# Nanobody substitutions against a betaproteobacterial toxin

The target was a toxin from Betaproteobacteria, possibly a single domain of it: MLRIRFTNSAEADLLELWLTIAEENLVAADESLDSIQSTVSLLATQPEMGRARPELANGLRCFPTRTSYIIFYMLDKDGLLVVRMLHHARDIDADYFS

The starting binder was a 120-residue nanobody (VHH): QVQLQESGGGLVQPGGSLRLSCAASGLTFSRYDMSWYRQAPGKERELVATTSASVRFKQYADSVKGRFTISRDNAKNTVSLQMNSLKPEDTAVYYCNLLISYDGSAEDYWGQGTQVTVSS

The predicted pose of the binder on its target:
């Protein structure tokens, strides 16, 4: 089992997505965090499941959650690093990962 | 200098409970991850549980899931591990770990460990 870590940007993304959903539905916001946690935990056991996205950043992978958000992560010597969590409707480019 | 102090280890019967605590001092940064590792005699150190700077994200080893609960108090810079339904297989030295990310690097800090012994 790989140790899961979050960048400062990923932690900010988590707070933003929770606040955005919670403005309309607190239960849905908490359920979205639970879904994201389950997905990240699965990736920690099977980290090669995500699609490689080298065009966005070297070593970057992404994996969709059951929510509207996509997990972006990397593997390093310290484990699995979640770098961003972005809404699937966004025009995602390399600037999100610099 | 960052320092970690574990407490709460001891001898307990199978099925019993213990609560480990770890206090961090010397921190100059507000964002850090805290974890518990354990090492049984003759085995490699293994990750037991971790929590990110966000108290909502937690990770557990499959062998402890449903029995152990990690919790974090950011105001006191402490992390706790509630261990329920303890088994002889849980016998180990338990280590607190703190991970700080700096500009382009990361550093691990380790406590001295606390012994947990589960025996009838």
């Amino acid at each position: 089992m790989l140790r899961i870590r979050f960048t400062n940007s990923a932690e900010a993304d988590l707070l933003e997505l929770w606040l955005t959903i919670a403005e309309e539905n607190l239960v849905a916001a908490d359920e979205s965090l639970d879904s994201i946690q389950s997905t990240v935990s699965l990736l920690a056991t099977q980290p090669e499941m995500g699609r490689a996205r080298p065009e966005l950043a070297n070593g970057l992978r992404c994996f969709p959650t059951r929510t509207s958000y996509i997990i972006f992560y990397m593997l390093d010597k310290d484990g699995l690093l979640v770098v961003r969590m972005l809404h699937h409707a966004r025009d995602i480019d390399a600037d999100y990962f610099s | 200098q960052v320092q970690l102090q574990e407490s709460g280890g001891g001898l307990v019967q199978p099925g019993g409970s213990l609560r480990l605590s770890c206090a961090a001092s010397g921190l100059t940064f507000s964002r850090y991850d805290m974890s518990w590792y354990r090492q049984a005699p003759g085995k490699e150190r293994e990750l037991v549980a971790t929590t990110s700077a966000s108290v909502r994200f937690k990770q557990y080893a499959d062998s402890v899931k449903g029995r152990f609960t990690i919790s974090r108090d950011n105001a006191k810079n402490t992390v706790s591990l509630q261990m329920n339904s303890l088994k002889p297989e849980d016998t180990a030295v338990y280590y607190c770990n703190l991970l700080i990310s700096y500009d382009g690097s990361a550093e691990d800090y380790w406590g001295q460990g606390t012994q947990v012994t589960v025996s009838s």

The site spanned the target's N-terminal segment (M1 to F6), helical residues including E11, L14, L33, I36 and Q37, and a loop bearing D78. Numbering is sequential along each chain rather than by an antibody scheme. All structures and effects came from computation, not experiment. Each design was made from and compared with the parent, the best design up to then.

## F57I and K58I

In the binder's CDR2, F57 lay against target F6, L14, I36 and Q37, and the K58 backbone hydrogen-bonded to Q37. With isoleucine at both positions, the design ranked lower. It could not be placed reliably, but losing a broad ring from this largely hydrophobic patch may have mattered.

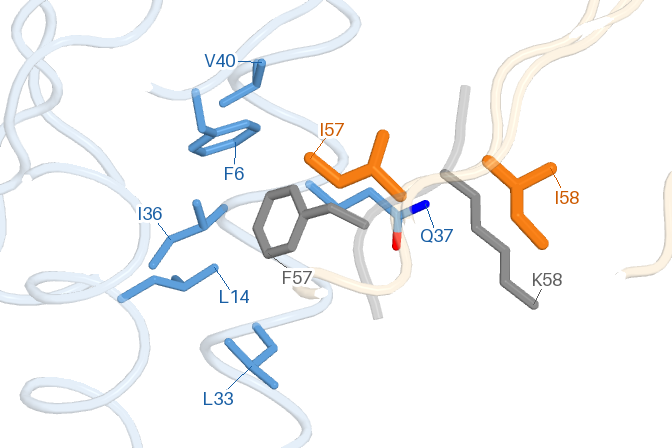
F57I and K58I near target F6, L14 and Q37, with old side chains gray, new ones orange and target residues blue. These views use one predicted model apiece and draw its polar contacts as dashes; the description keeps to bonds found in a majority of the models.

## R56K and F57W

Binder R56 formed a salt bridge with target D30 and touched L33, while F57 covered the hydrophobic patch. Predicted binding was essentially unchanged. K56 found no lasting partner, but W57 kept the ring's contacts and added target V40, suggesting room for a larger aromatic.

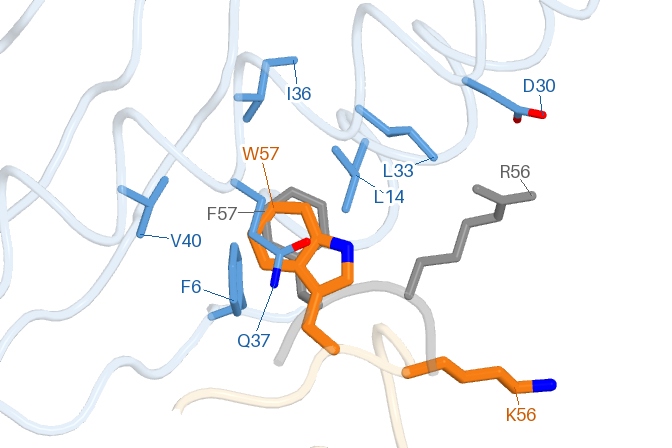
R56K and F57W near target F6, D30 and V40.

## R31H and S52T

R31 in CDR1 paired with target E11, and S52 in CDR2 had no steady contact. The pair was computed to be favorable and became the parent. H31 only grazed target E11, and T52 grazed I4. Binder V55 and F57 gained target L14 and V40 respectively, so closer hydrophobic packing may have outweighed the lost salt bridge.

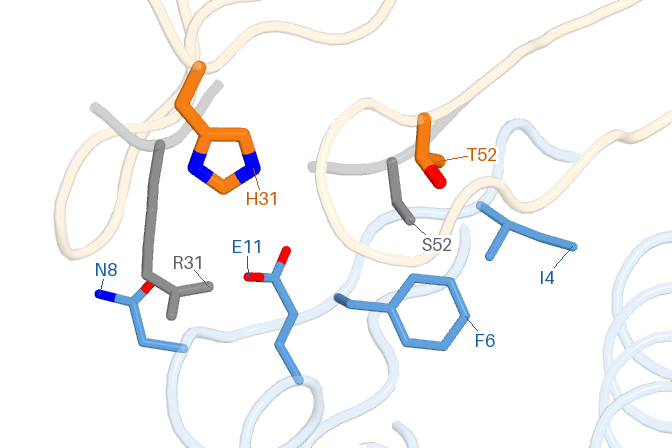
R31H and S52T near target I4 and E11.

## T52R and L99S

T52 brushed target I4, and L99 in CDR3 rested on target R3 and R5. This design was a far poorer predicted binder, with no dependable pose. Adding positive charge near an arginine-bearing segment and removing packing against it were both plausible causes.

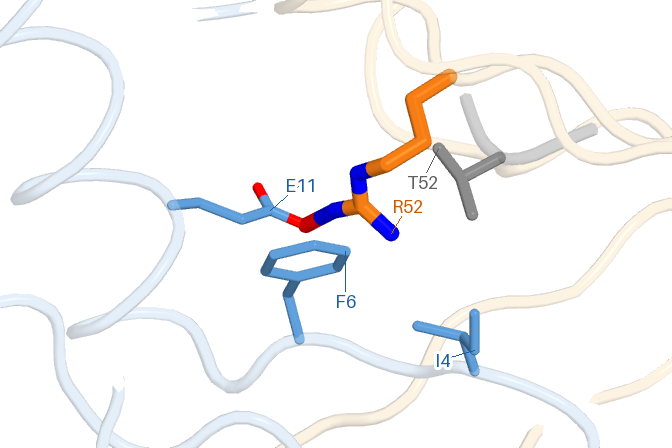
T52R near target I4, F6 and E11.

## T52Y and S54G

T52 made only its light contact with target I4, while S54 hydrogen-bonded to target E11. Predicted binding improved, and both substitutions were kept. Y52 packed against target I4 and F6 and hydrogen-bonded to the I4 backbone, which probably compensated for G54 scarcely reaching E11. Binder F57 also traded target V40 for L33.

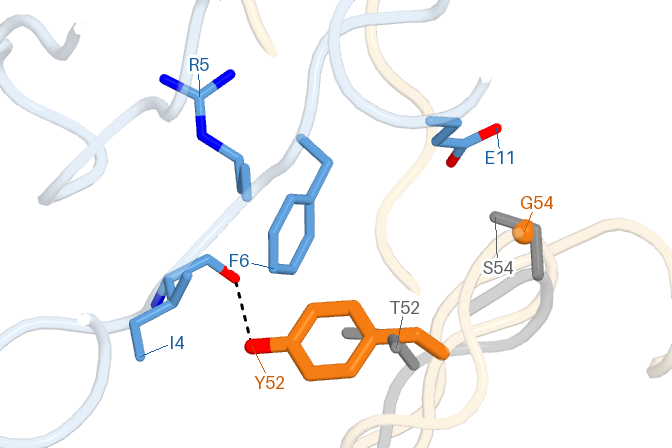
T52Y and S54G near target I4, F6 and E11.

## A53G, L99M and D103S

L99 lay on target R3 and R5, whereas A53 (CDR2) and D103 (CDR3) had no steady partners. The design ranked higher and replaced the parent. M99 touched only target R5, and G53 and S103 remained free. New backbone hydrogen bonds joined binder G104 to target R5 and binder A106 to target D78. CDR3 may have settled more closely, though no single substitution could be credited.

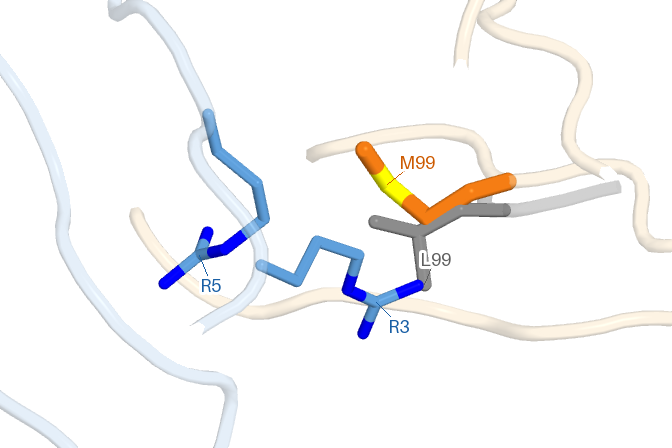
L99M near target R3 and R5.

## Y52F, F57Y and S105D

Y52 bonded to the target I4 backbone, F57 filled the hydrophobic patch, and S105 in CDR3 skimmed target R5 and D78. Predicted binding was greatly reduced. F52 kept its packing but lost the hydrogen bond. Y57 bonded to the target Q37 backbone and left L14, L33 and I36, while D105 barely met R5. The hydroxyl seemed useful at 52 and disruptive at 57.

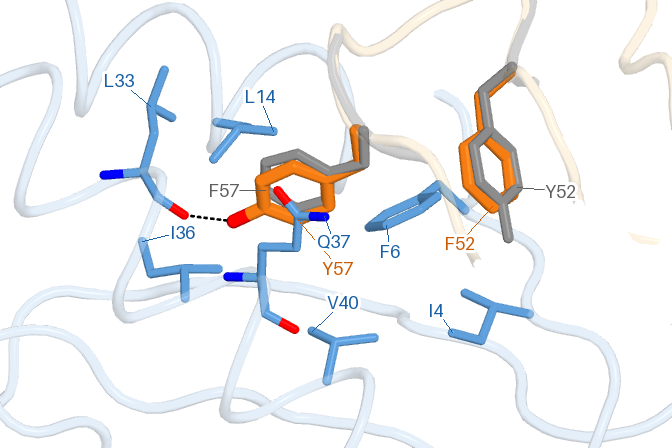
Y52F and F57Y near target I4, F6 and Q37.

## Y52V and F57Y

Both original rings touched target F6, with Y52 also holding I4. The design ranked far lower. The pose shifted, V52 retained only target F6, and Y57 turned toward target I4, Q37 and S41. The tyrosine's hydrogen bond to S41 apparently did not replace the lost packing.

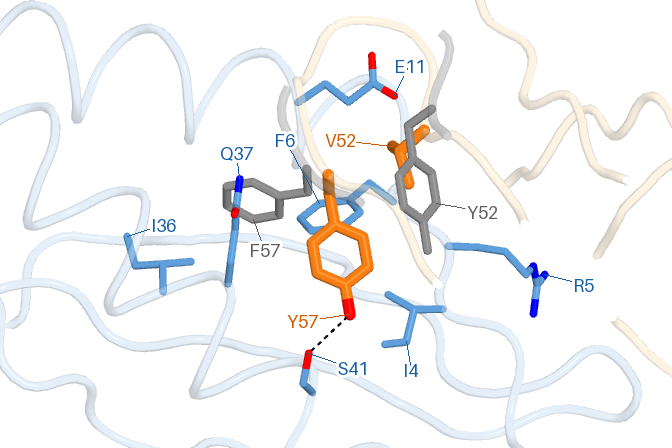
Y52V and F57Y near target I4, F6 and S41.

## Y52W, F57Y and G104T

Y52 and F57 packed around target F6, and the G104 backbone bonded to target R5. The combination was computed to be strongly unfavorable. No trustworthy pose emerged, leaving the cause open, although tryptophan lacks the tyrosine hydroxyl and threonine restricts the backbone more than glycine.

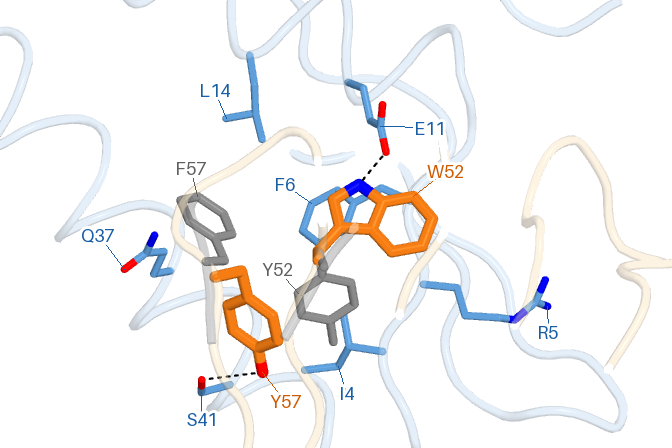
Y52W and F57Y near target I4, F6 and Q37.

## Q59F and A106Y

Q59 in CDR2 touched target M1 and I4 and bonded to the backbone of L2 and I4. A106 contacted target R5 and D78. The design ranked about level with the parent, which was retained. F59 gave up its hydrogen bonds but added target F6, Q37, V40 and S41, and Y106 still bonded to D78. Broader packing perhaps offset the lost bonds, including that of binder G104.

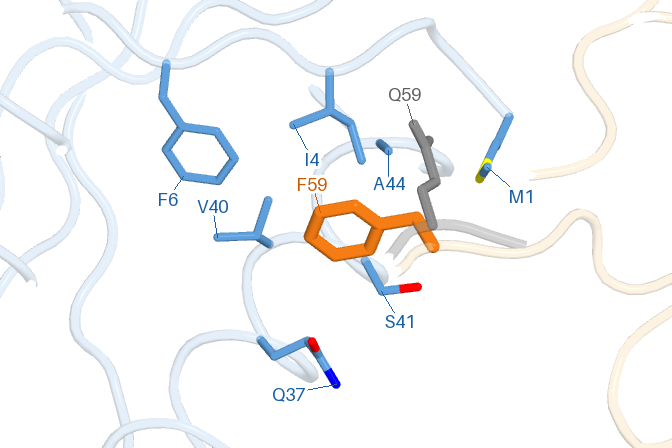
Q59F near target M1, I4 and V40.

## V55A and F57L

V55 in CDR2 touched target F6, E11 and L14, beside the patch under F57. The result was a much poorer predicted binder. A55 lost steady contact, L57 missed target I36 and Q37, and binder Q59 lost its hydrogen bonds as the pose moved. The smaller side chains probably underfilled the surface.

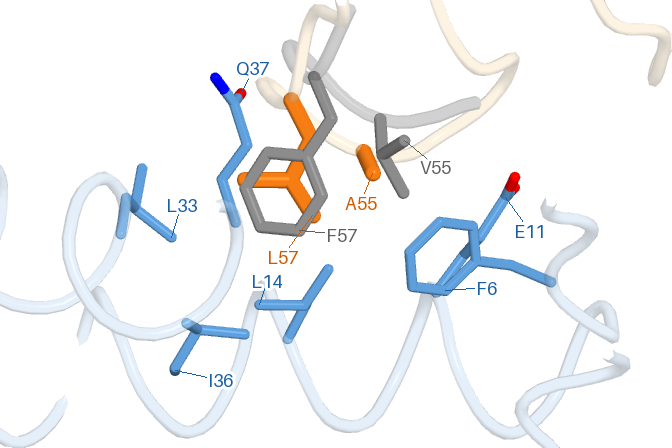
V55A and F57L near target F6, L14 and I36.

## Y52D and M99W

Y52 packed on target I4 and F6, and M99 on target R5. Predicted binding fell sharply, and the pose was uncertain. Aspartate would put charge against nonpolar residues, and tryptophan might crowd the arginine.

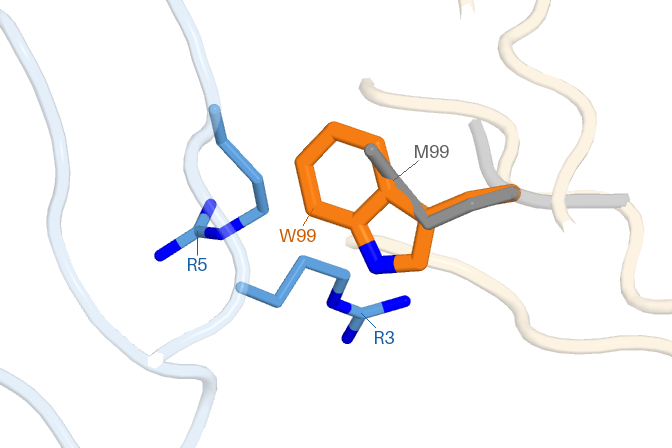
M99W, laid onto the parent's pose, near target R3 and R5.

## G54S and F57Y

G54 grazed target E11, and F57 occupied the hydrophobic patch. This pair was computed to be unfavorable. S54 restored the hydrogen bond to target E11, but Y57 bonded to target S41 and again left L14, L33 and I36, the likelier source of the loss.

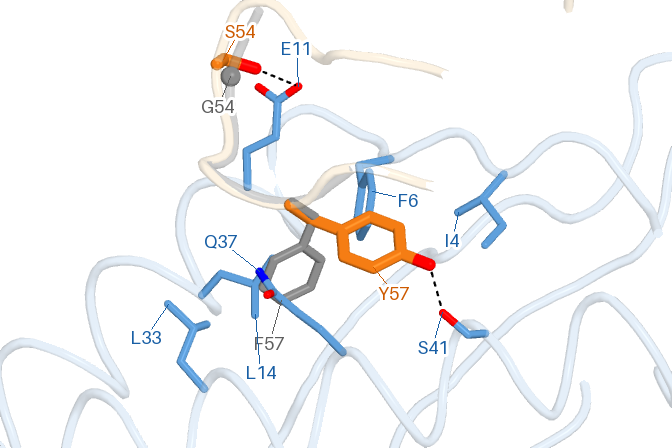
G54S and F57Y near target E11, L14 and S41.

## F57Y and Q59R

F57 covered the helical patch, while Q59 held the backbone of target L2 and I4. The design ranked far below the parent and had no reliable placement. Arginine may have been unable to reproduce the paired donor and acceptor of glutamine, adding to any cost of Y57.

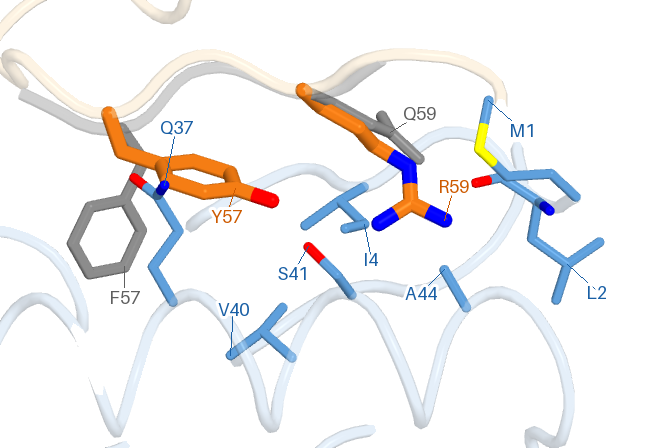
F57Y and Q59R, laid onto the parent's pose, near target L2, I4 and Q37.

## F57L and A106N

F57 reached across to target I36 and Q37, and A106 packed on target R5 and D78. Predicted binding was reduced. L57 kept only target F6, L14 and L33, while N106 bonded to D78 without the earlier packing. Both changes thinned the interface, which may explain the decline.

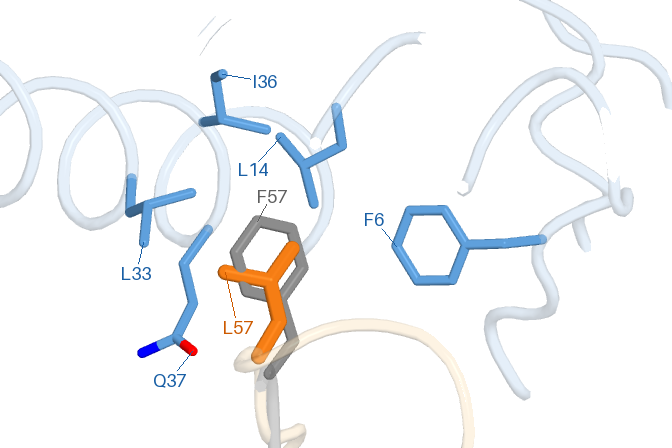
F57L near target F6, L14, L33 and I36.

## R56K, G104S and A106L

R56 now only brushed target Q37, while G104 and A106 made backbone bonds to target R5 and D78 respectively. The set was computed to be highly unfavorable. K56 still brushed Q37 and L106 kept its packing, but both backbone bonds vanished. A disturbed CDR3 seemed the likely cause, despite new bonds from binder S35 and N97 to target R3.

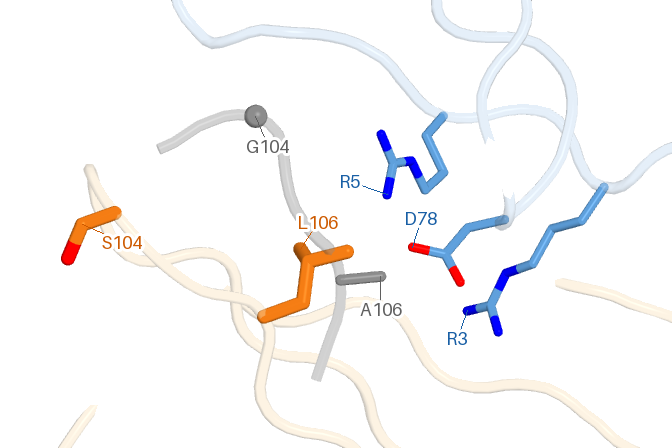
G104S and A106L near target R3, R5 and D78.

## Y52V and G104E

Y52 and G104 hydrogen-bonded to target I4 and R5 respectively. This was a far poorer predicted binder. V52 kept only target F6, E104 lay against target M74 instead of pairing with R5, and binder A106 left target D78. The grip of both loops appeared to loosen.

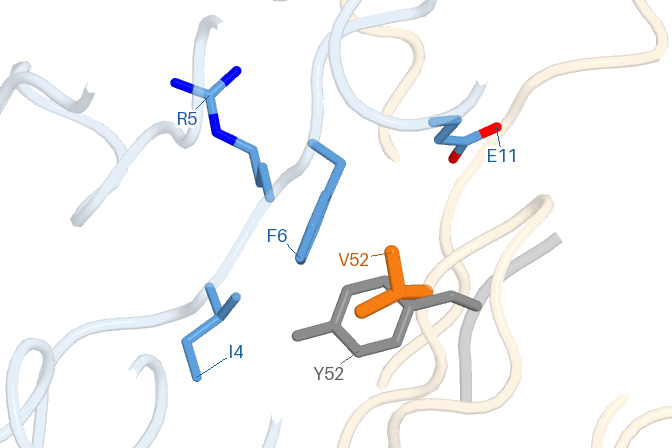
Y52V near target I4, R5 and F6.

## F57Y, S105N and D108E

F57 sat on the hydrophobic patch, S105 skimmed target R5 and D78, and D108 in CDR3 formed a salt bridge with target R3. The design ranked lower. Y57 again turned to target S41, N105 lost contact, and E108 lost the salt bridge while staying near the like-charged target D78. Both CDR3 backbone bonds also disappeared, so several losses probably combined.

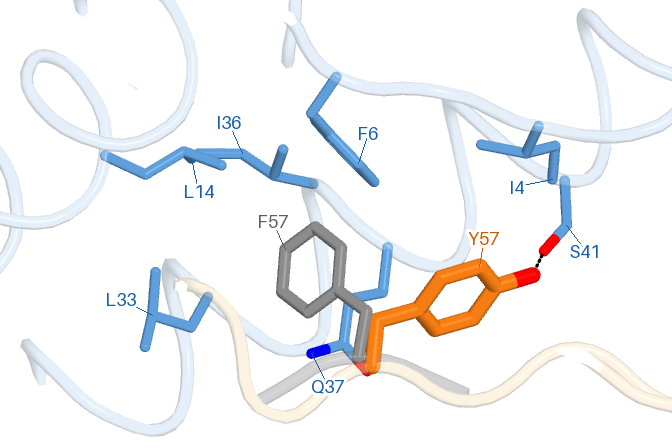
F57Y near target F6, Q37 and S41.

## Final design

The best design carried R31H, S52Y, A53G, S54G, L99M and D103S. It ranked far above the start, with a moderately confident predicted interface.

Final sequence: QVQLQESGGGLVQPGGSLRLSCAASGLTFSHYDMSWYRQAPGKERELVATTYGGVRFKQYADSVKGRFTISRDNAKNTVSLQMNSLKPEDTAVYYCNLMISYSGSAEDYWGQGTQVTVSS

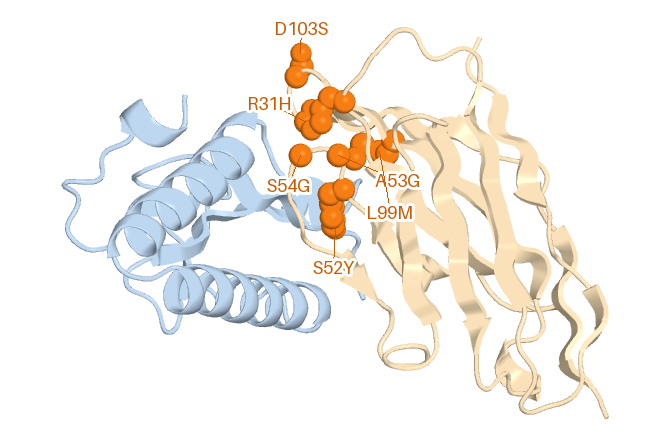
The final complex, with the target pale blue, the binder pale orange and side chains that differ from the start as orange spheres.

## What the target wants

The predictions favored a hydrophobic CDR2 face around target F6. Binder position 52 suited tyrosine, which combined packing with a bond to the target I4 backbone. Position 57 suited phenylalanine, spanning target F6, L14, L33, I36 and Q37 with V55 alongside, and tryptophan was tolerated in an early design. Position 59 accepted either hydrogen-bonding glutamine or broadly packing phenylalanine.

In CDR3, they favored methionine at 99 against target R5, glycine at 104, and aspartate at 108 opposite target R3. Alanine at 106 fitted against target D78, and tyrosine was tolerated there.

Every design with tyrosine, leucine or isoleucine at 57, or that replaced Y52 or G104, ranked lower. These are the changes to avoid, with the caveat that none was tested alone.